The target was a PepSY domain-containing protein from Gammaproteobacteria.

Target sequence: MNNYRYLLIFIIAVFSNAYAFQFKVETVEQFDDLNIVTFTNPEDMRNNPEWNPNLEAPPLTVNEAIQAVKKFTKSLKPIKEIEIRTIPKHKNQWHYLIKVANKSMKSKYNIYMVLMNGKVIPAIIQPQGYK

Starting minibinder sequence: SNEDKLSKNEKKLMEKIVDQMKSVMDMVKDSDSKEIKDAIKEMDKLIDELKKNEGNDFMMMRILSKLFEAFKELVAAIIKAA

In silico complex, binder last:
């Protein structure tokens, strides 16, 4: 009896604190030969405008996406690739993926996700096949 | 980016959440339910992975998210066994 009371208390506490933590939205994508992961604030995902490319221009233009990355990085090395794509598991939501040259020994590129609201999220590059 | 994405307060809250999850796991560890046993096993694996990735905020966030999903499965199993 007392065990069940404490069990419920801890379960409620976990959920309460998890809401306060505001778990990031994880997106996993393959971009060329790279497997990339982003973690986005849930509010930024909720504020990402929907877009139907068959009916209208994107809410954020290519130039606006480039300027957002330039502002985020405070200098822009050569851009190697820009794609506009759907966000996995988020129907009618789109983003840019922007591949920027990098001199790091770990990676030839830095990759940035740009939401249609202009929010820039740096991507993590990871080995192929990681869950 | 290799900059920290978790504030000091967020890391403390994460630790508190994990500790509370462990308390739940401990309270039901002797259950005969296969679903409870399996969920605890998955959570133990993820908690170990979390420790192995200390200092890597992106991996910690990813692992913690998976751990919370596994915790929700544990809770569902507890409700089913009741």
């Amino acid at each position: 009896m007392n065990n069940y009371r404490y069990l419920l208390i801890f379960i409620i506490a976990v959920f309460s604190n998890a809401y306060a933590f505001q778990f990031k939205v994880e997106t996993v994508e393959q971009f060329d030969d790279l497997n990339i992961v982003t973690f986005t604030n849930p509010e930024d995902m909720r504020n990402n405008p929907e877009w139907n490319p068959n009916l209208e221009a994107p809410p954020l233009t290519v130039n606006e996406a480039i300027q957002a990355v330039k502002k985020f990085t405070k200098s822009l090395k050569p851009i190697k690739e820009i794609e506009i794509r759907t966000i996995p598991k988020h129907k009618n939501q789109w983003h840019y993926l922007i591949k920027v040259a990098n001199k790091s020994m770990k990676s030839k590129y830095n990759i940035y996700m740009v939401l249609m609201n202009g929010k820039v999220i740096p991507a993590i590059i990871q080995p192929q096949g990681y869950k | 980016s290799n900059e920290d994405k978790l504030s000091k307060n967020e890391k403390k809250l994460m630790e508190k959440i994990v500790d509370q999850m462990k308390s739940v796991m401990d309270m039901v560890k002797d259950s005969d339910s296969k679903e409870i046993k399996d969920a605890i096993k998955e959570m133990d694996k993820l908690i170990d992975e979390l420790k192995k990735n200390e200092g890597n905020d992106f991996m910690m966030m990813r692992i913690l998210s998976k751990l919370f999903e596994a915790f929700k499965e544990l809770v569902a199993a507890i409700i089913k066994a009741a």

All structures and outcomes described here were computed predictions, not experimental measurements.

Ile17Met, in the binder's first helix, was predicted to strengthen binding to the target. Isoleucine had rested against target Asn17 and Phe21, and methionine kept both while also reaching Ala18 and Phe23. Its longer, unbranched side chain probably fitted better where the target helix gave way to a loop. Nearby contacts shifted too: binder Glu10 gained a salt bridge to target Lys24, while binder Met14 left target Phe21. This design became the parent sequence, the background for further mutations.

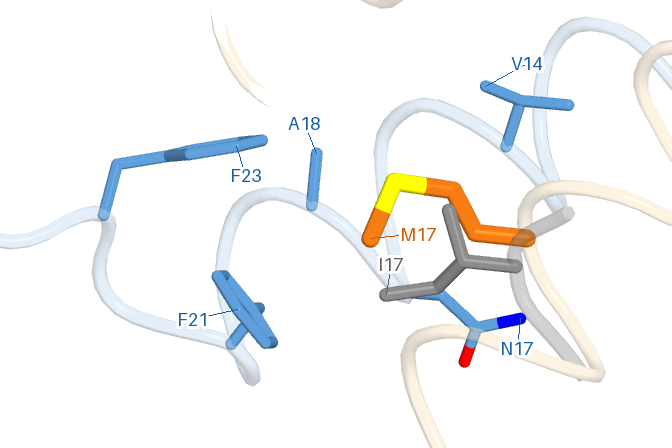
Ile17Met beside target Asn17, Ala18, Phe21 and Phe23, with the old side chain in gray, the new one in orange and target residues in blue. Only one of the repeated predictions is pictured each time, with dashes for its possible hydrogen bonds; the discussion ignores those that don't recur across predictions.

The predicted effect of Gln20Asn on binding, judged against the parent sequence, was neutral. The shorter amide in the first helix kept the hydrogen bond to target Asn17 and the contact with Ala13, but no longer reached Phe10. That contact appeared to be dispensable. The parent sequence kept Gln20.

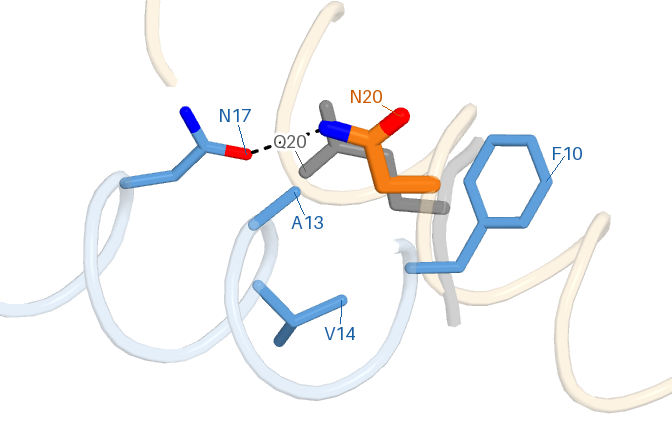
Gln20Asn with target Phe10, Ala13, Val14 and Asn17.

Asp4Phe, Asn9Arg and Ser65Tyr, when placed together in the parent sequence, shifted predicted binding favorably. In the binder's N-terminal loop, Asp4 had touched only target Ile124, whereas phenylalanine also lay against Lys24 and Phe39, a plausible match for a largely nonpolar patch. In the first helix, Arg9 hydrogen-bonded to the backbone of target Ala20, where asparagine had lacked a stable partner, and in the third, Tyr65 met target Phe23 just as serine had. Binder Asn2 also settled against target Pro122 and hydrogen-bonded to the backbone of Ile111 and Ala123, although binder Glu3 lost a salt bridge to target Lys119. All three mutations were carried forward, their individual contributions unresolved.

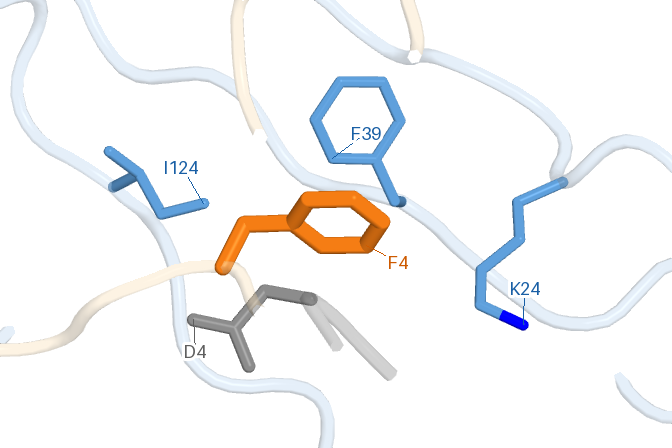
Asp4Phe with target Lys24, Phe39 and Ile124.

Asn2Asp, Met17Arg and Phe58Ile in the binder were predicted to weaken binding greatly. The complex could not be modelled reliably, so only the old contacts offered clues. Arginine brought a charge to a position that had faced target Ala18, Phe21 and Phe23. Aspartate lacked the side-chain hydrogen-bond donor of Asn2, and isoleucine replaced a ring in the third helix that had covered target Val37, Phe39 and Ile124. Any of these could have contributed, and none was kept.

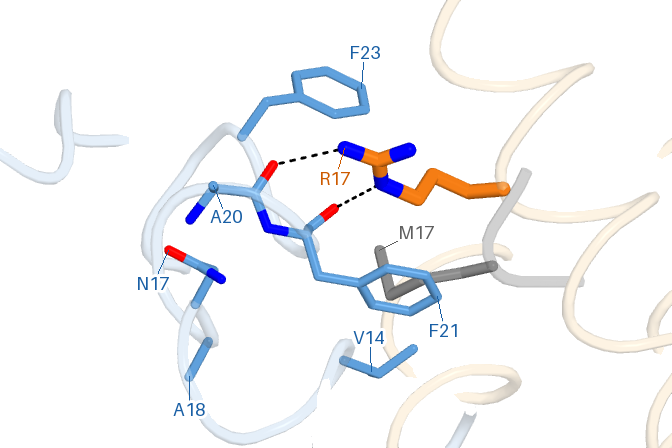
Met17Arg with target Asn17, Ala18, Phe21 and Phe23.

The effect of Arg62Met, in the binder's third helix, was a reduction in predicted binding. Methionine made contacts with target Phe39 and Tyr130 but gave up arginine's salt bridge to Glu26, and binder Leu6 came away from target Phe21. The charge pair seemed to be worth more than the added nonpolar packing, and Arg62 stayed.

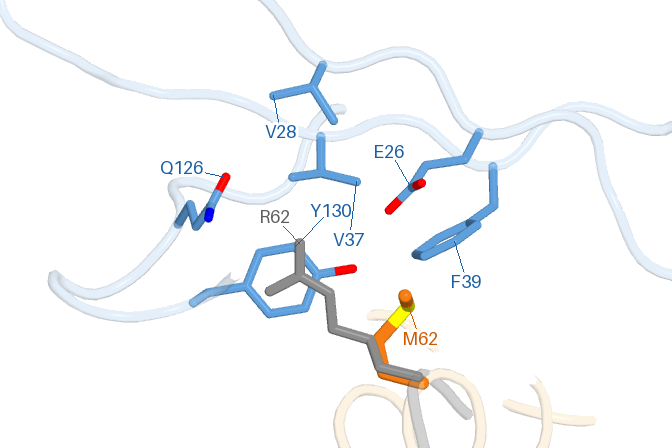
Arg62Met with target Glu26, Phe39 and Tyr130.

Ile78Phe, introduced into the parent sequence, left predicted binding about where it was. Near the end of the third helix, isoleucine had only grazed target Leu7, while phenylalanine lay against both Leu7 and Tyr4 of the target. Extra hydrophobic contact at this edge of the interface apparently added little, and the mutation was not retained.

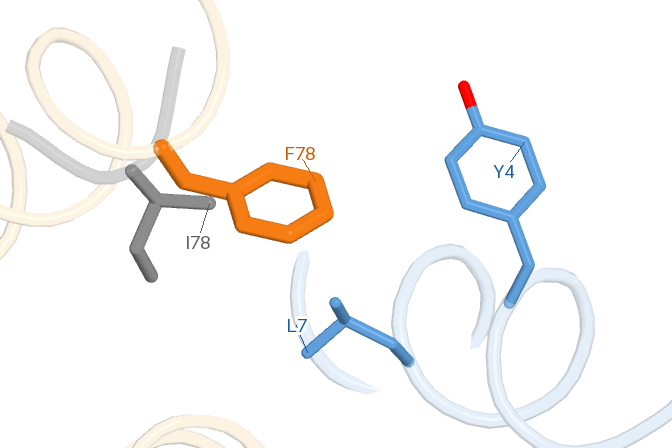
Ile78Phe with target Tyr4 and Leu7.

Glu3Gln, Phe68Trp and Phe71Leu in the binder left modelled binding essentially unchanged. Loop position 3 only brushed target Ile124 with either side chain. In the third helix, Trp68 held on to target Phe15, Ala18 and Phe23 but lost Val14, whereas Leu71 kept target Val14 and lost Ile11 and Phe15. This face seemed to tolerate some exchange of hydrophobic residues, although opposing effects could have cancelled. The parent sequence stood.

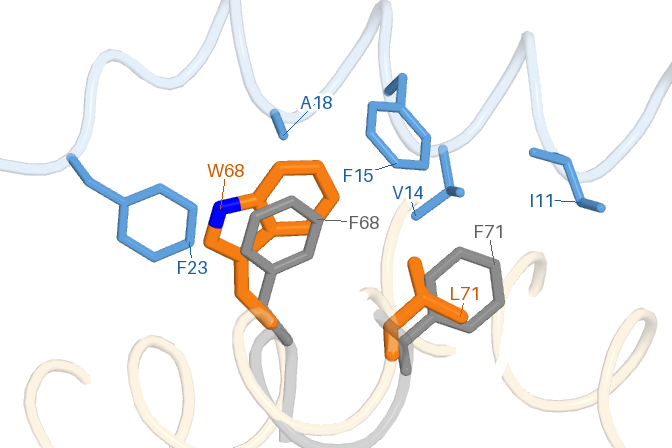
Phe68Trp and Phe71Leu with target Ile11, Val14, Phe15, Ala18 and Phe23.

Judged against the parent sequence, the computed effect of Lys72Gln was neutral. Both side chains leaned on target Phe15 from the third helix, which suggested that the contact depended on their methylene groups and had no need of a positive charge. Lys72 remained.

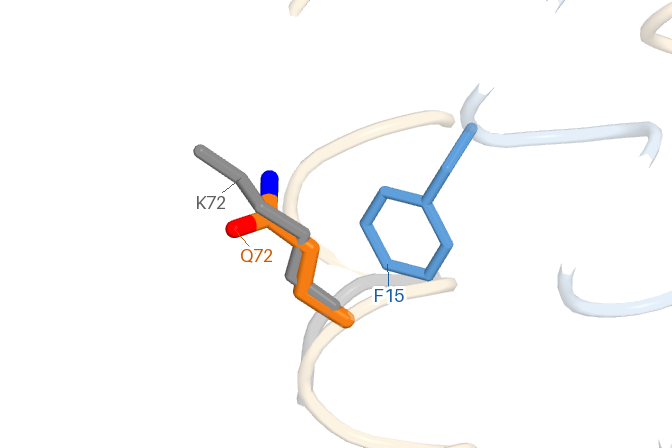
Lys72Gln with target Phe15.

Met17Tyr, when placed in the parent sequence, shifted predicted binding very unfavorably. Tyrosine touched target Val14 and Ala18 but lost methionine's contacts with Asn17, Phe21 and Phe23. The disturbance spread along the binder, with Leu6, Leu13 and Gln20 losing target Phe21, Ala20 and Phe10, respectively. A rigid, bulky ring probably could not follow methionine's path and displaced its neighbors. The design was discarded.

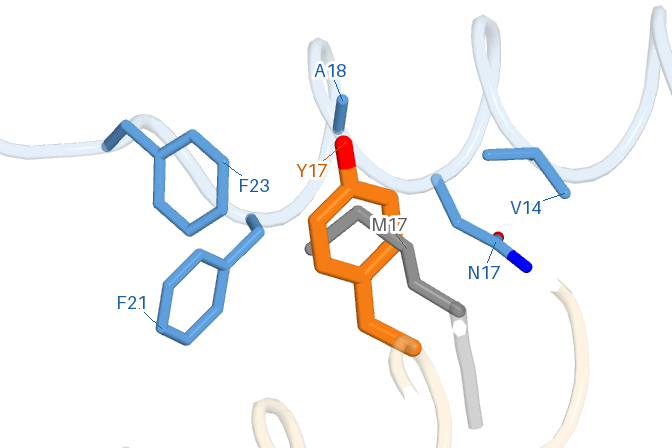
Met17Tyr with target Val14, Asn17, Ala18, Phe21 and Phe23.

Met17Ile in the binder, a return to the starting residue, was predicted to weaken binding. Isoleucine again met target Asn17 and Phe21 without reaching Ala18 or Phe23, and a restored contact between binder Met14 and target Phe21 did not compensate. Taken with the tyrosine result, this suggested that the site needed a nonpolar side chain with both reach and flexibility. Met17 was kept.

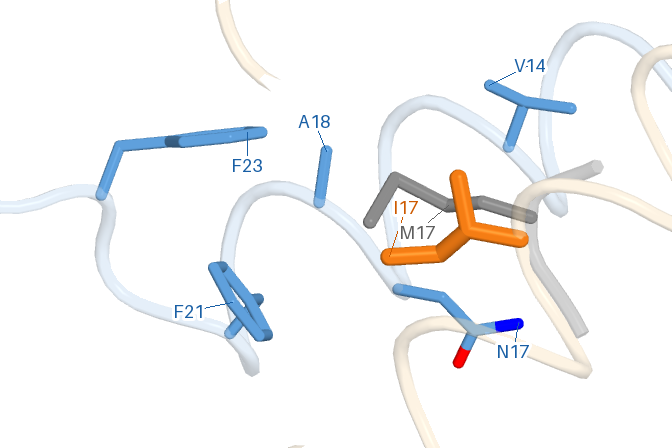
Met17Ile with target Asn17, Ala18, Phe21 and Phe23.

The combined effect of Val24Lys, Met61Asp and Phe71Tyr was a large reduction in predicted binding. In the binder's first helix, Val24 had sat among target Leu7, Phe10 and Ile11; lysine lost Ile11, although it hydrogen-bonded to the Leu7 backbone. In the third helix, Met61 had rested on target Phe21, Lys24 and Phe39, whereas aspartate only skimmed Phe21 and Phe23. Tyr71 kept target Val14 and Phe15 but lost Ile11. Placing two charges against hydrophobic surfaces was the likeliest cause, though no single mutation could be blamed. All three were dropped.

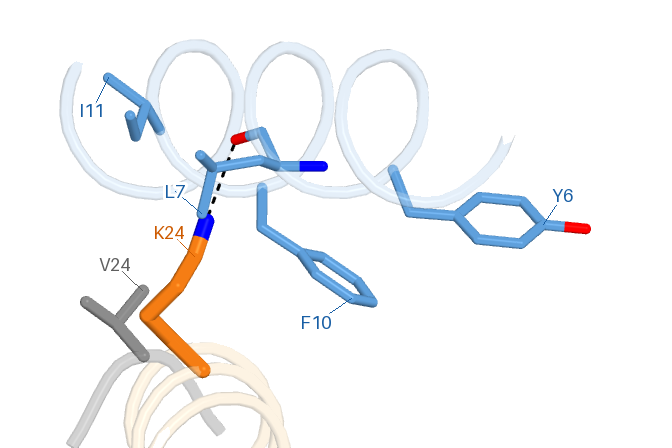
Val24Lys with target Leu7, Phe10 and Ile11.

Gln20Arg, placed in the parent sequence, left predicted binding much as it was. Arginine retained target Ala13 but gave up both the Phe10 contact and the hydrogen bond to Asn17. Target Asn17 instead bonded to the backbone of binder Leu13 and met binder Lys16, which may have offset the loss. The parent sequence again kept glutamine.

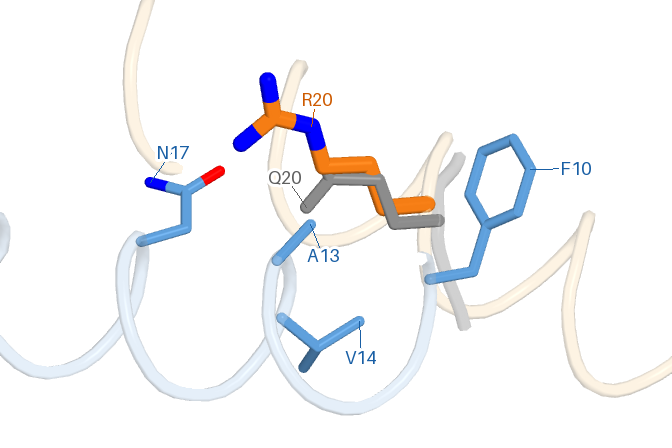
Gln20Arg with target Phe10, Ala13 and Asn17.

Phe4Tyr, in the binder's N-terminal loop, made no appreciable difference to modelled binding. The ring still lay against target Phe39 and Ile124, though no longer against Lys24. Either aromatic residue appeared able to cover this patch, with no evident benefit from the hydroxyl, and Phe4 stayed.

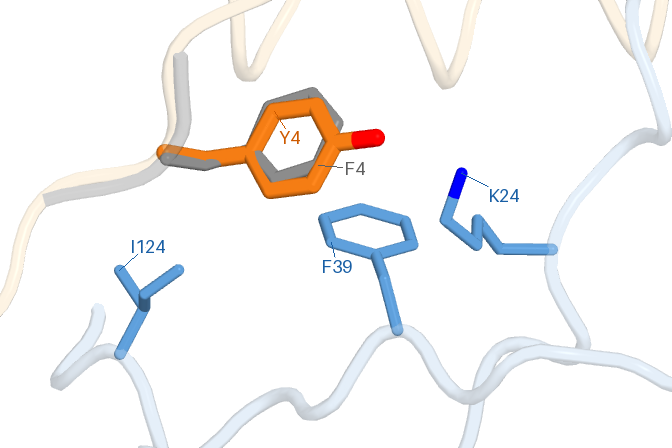
Phe4Tyr with target Lys24, Phe39 and Ile124.

The effect of Arg9Glu, Leu13Lys and Gln20Tyr, all in the binder's first helix, was a reduction in computed binding. Glu9 lost arginine's hydrogen bond to the backbone of target Ala20 and found no lasting partner. Lys13 bonded to that backbone instead and stayed against target Ala20 and Phe21, but lacked leucine's contact with Asn17. Tyr20 spread across target Phe10, Ala13, Val14 and Asn17 without glutamine's hydrogen bond. Since Gln20Arg had shed that bond at no clear cost, its loss alone seemed an unlikely explanation, and the contacts did not single out a cause. The parent sequence was unchanged.

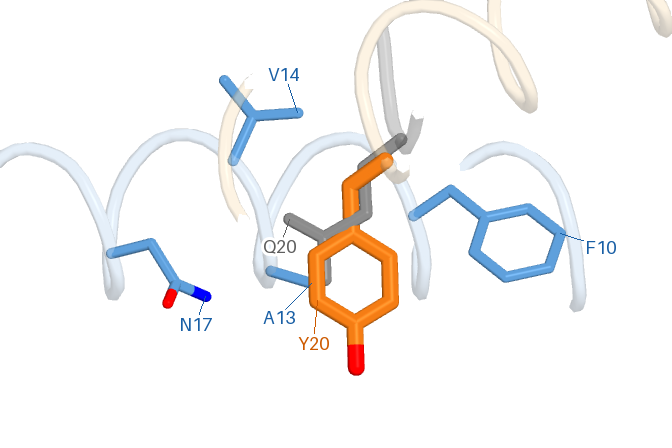
Gln20Tyr with target Phe10, Ala13, Val14 and Asn17.

Ser23Lys, when introduced into the parent sequence, left predicted binding about where it was. Both residues touched target Phe10 from the first helix, and a new hydrogen bond between binder Asn2 and target Tyr112 brought no evident gain. Position 23 probably lay near enough to the rim for lysine's charge to remain in solvent. Serine was retained.

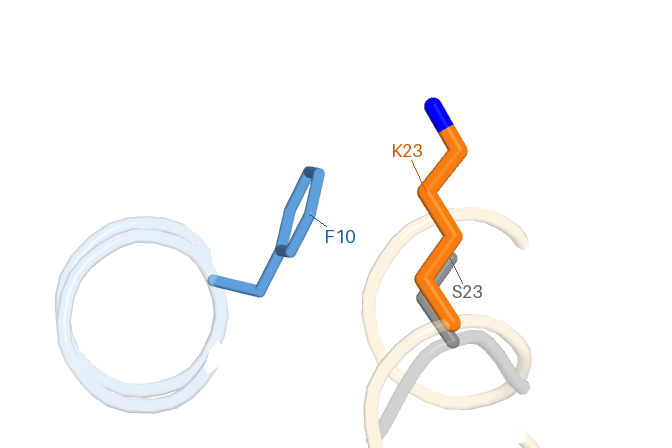
Ser23Lys with target Phe10.

Ser1Asn, Leu6Glu and Phe58Gly in the binder were predicted to weaken binding severely. In the N-terminal loop, Asn1 lost only serine's glancing contacts, but Glu6 gave up leucine's packing against target Phe21. In the third helix, glycine removed the ring that had covered target Val37, Phe39 and Ile124, leaving only faint contact with the last two. Binder Asn2 also came away from target Ile111, Pro122 and Ala123. Removing two hydrophobic side chains plausibly loosened this whole end of the interface, and glycine may have destabilized its helix, but the effects could not be separated. None was carried forward.

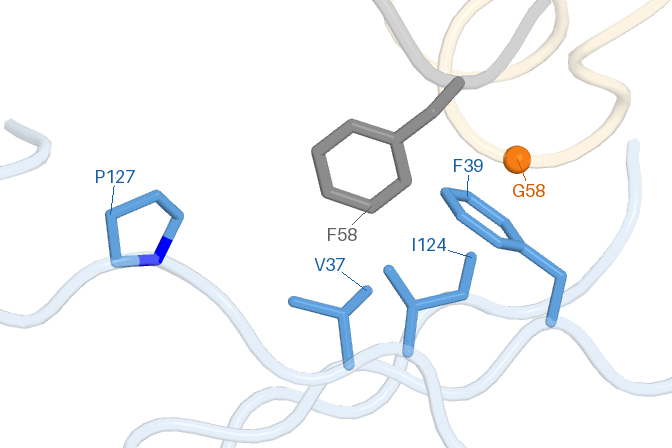
Phe58Gly with target Val37, Phe39 and Ile124.

The effect of Tyr65Leu on predicted binding, judged against the parent sequence, was an improvement. From the third helix, tyrosine had met only target Phe23, whereas leucine also reached Glu26 and Phe39 on the target's strands. The compact, branched side chain probably fitted between these residues better than a flat ring. Binder Phe68 lost its contact with target Val14, evidently an affordable cost. This design became the parent sequence.

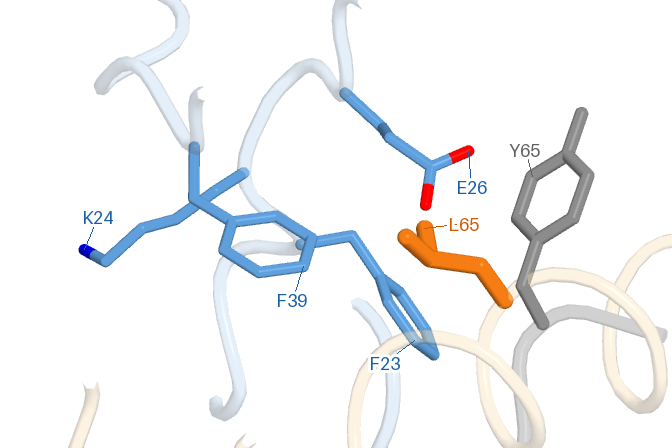
Tyr65Leu with target Phe23, Glu26 and Phe39.

Leu65Phe, placed in this new parent sequence, shifted modelled binding unfavorably. Like tyrosine, phenylalanine touched target Phe23 alone, giving up Glu26 and Phe39. Binder Glu10 and Met61 gained contacts with target Lys24, but these did not make up the difference. The result suggested that tyrosine's shortcoming had been the ring itself more than the hydroxyl. Leu65 was kept.

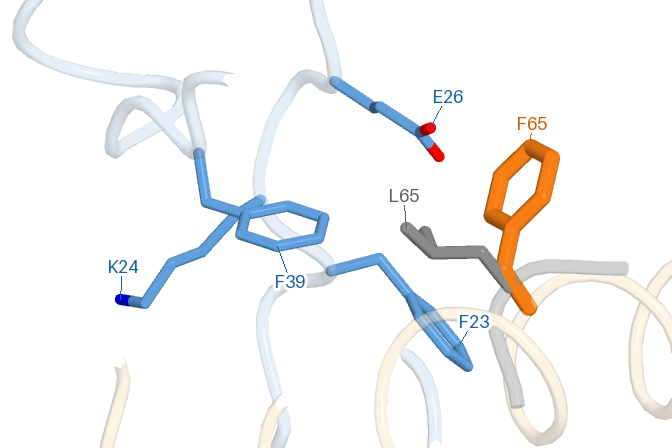
Leu65Phe with target Phe23, Lys24, Glu26 and Phe39.

Leu65Ala in the binder was predicted to weaken binding. Alanine kept target Phe23 but was presumably too short to reach Glu26 and Phe39. Simply removing the ring therefore did not seem to explain leucine's advantage, which more likely came from filling the space with the right shape. Leucine stayed.

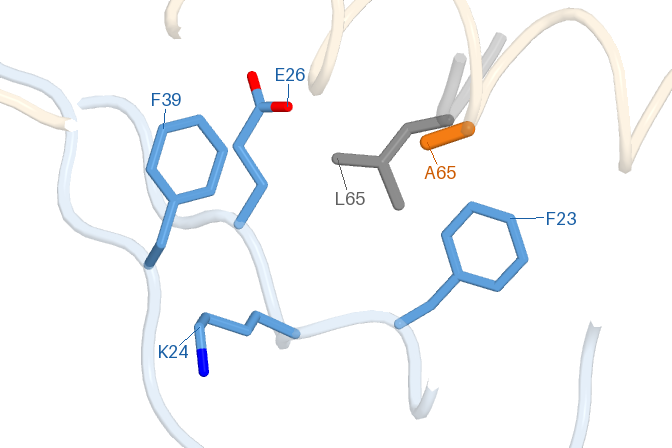
Leu65Ala with target Phe23, Glu26 and Phe39.

The best design overall was the one produced by Tyr65Leu. It differed from the start by Asp4Phe, Asn9Arg, Ile17Met and Ser65Leu, was predicted to bind far better, and had a confidently modelled interface.

Final sequence: SNEFKLSKREKKLMEKMVDQMKSVMDMVKDSDSKEIKDAIKEMDKLIDELKKNEGNDFMMMRILLKLFEAFKELVAAIIKAA

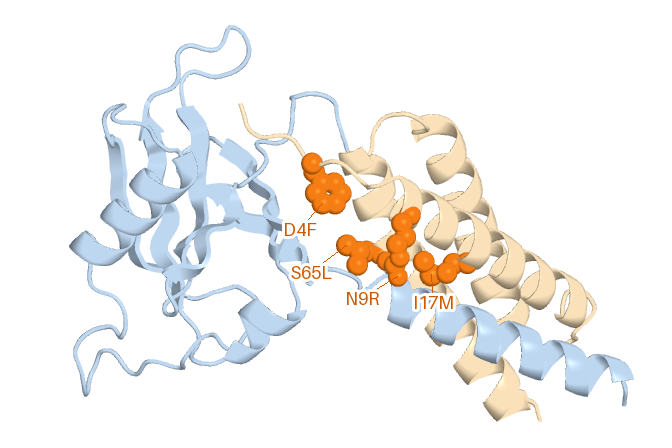
The final complex, with the target in pale blue, the binder in pale orange and the side chains that differ from the start as orange spheres.

The predictions favored a broad hydrophobic face covering the target helix from Leu7 to Phe21 and continuing onto Phe23, Phe39 and Ile124. The clearest preferences were at three binder positions: a flexible methionine at 17, reaching target Ala18 and Phe23; a leucine at 65, spanning target Phe23, Glu26 and Phe39; and an arginine at 62, paired with target Glu26. Designs with several mutations gave less direct support for an aromatic ring at binder position 4, hydrogen-bonding residues at 2 and 9, and hydrophobic residues at 6, 13, 24, 58 and 61. Binder positions 68 and 71 accepted a joint hydrophobic exchange, while single substitutions at 20, 23, 72 and 78 changed little. The models argued against isoleucine or tyrosine at 17, a ring or alanine at 65, and trading the salt bridge at 62 for nonpolar contact. More tentatively, they disfavored charges within the hydrophobic face and the loss of the ring at 58.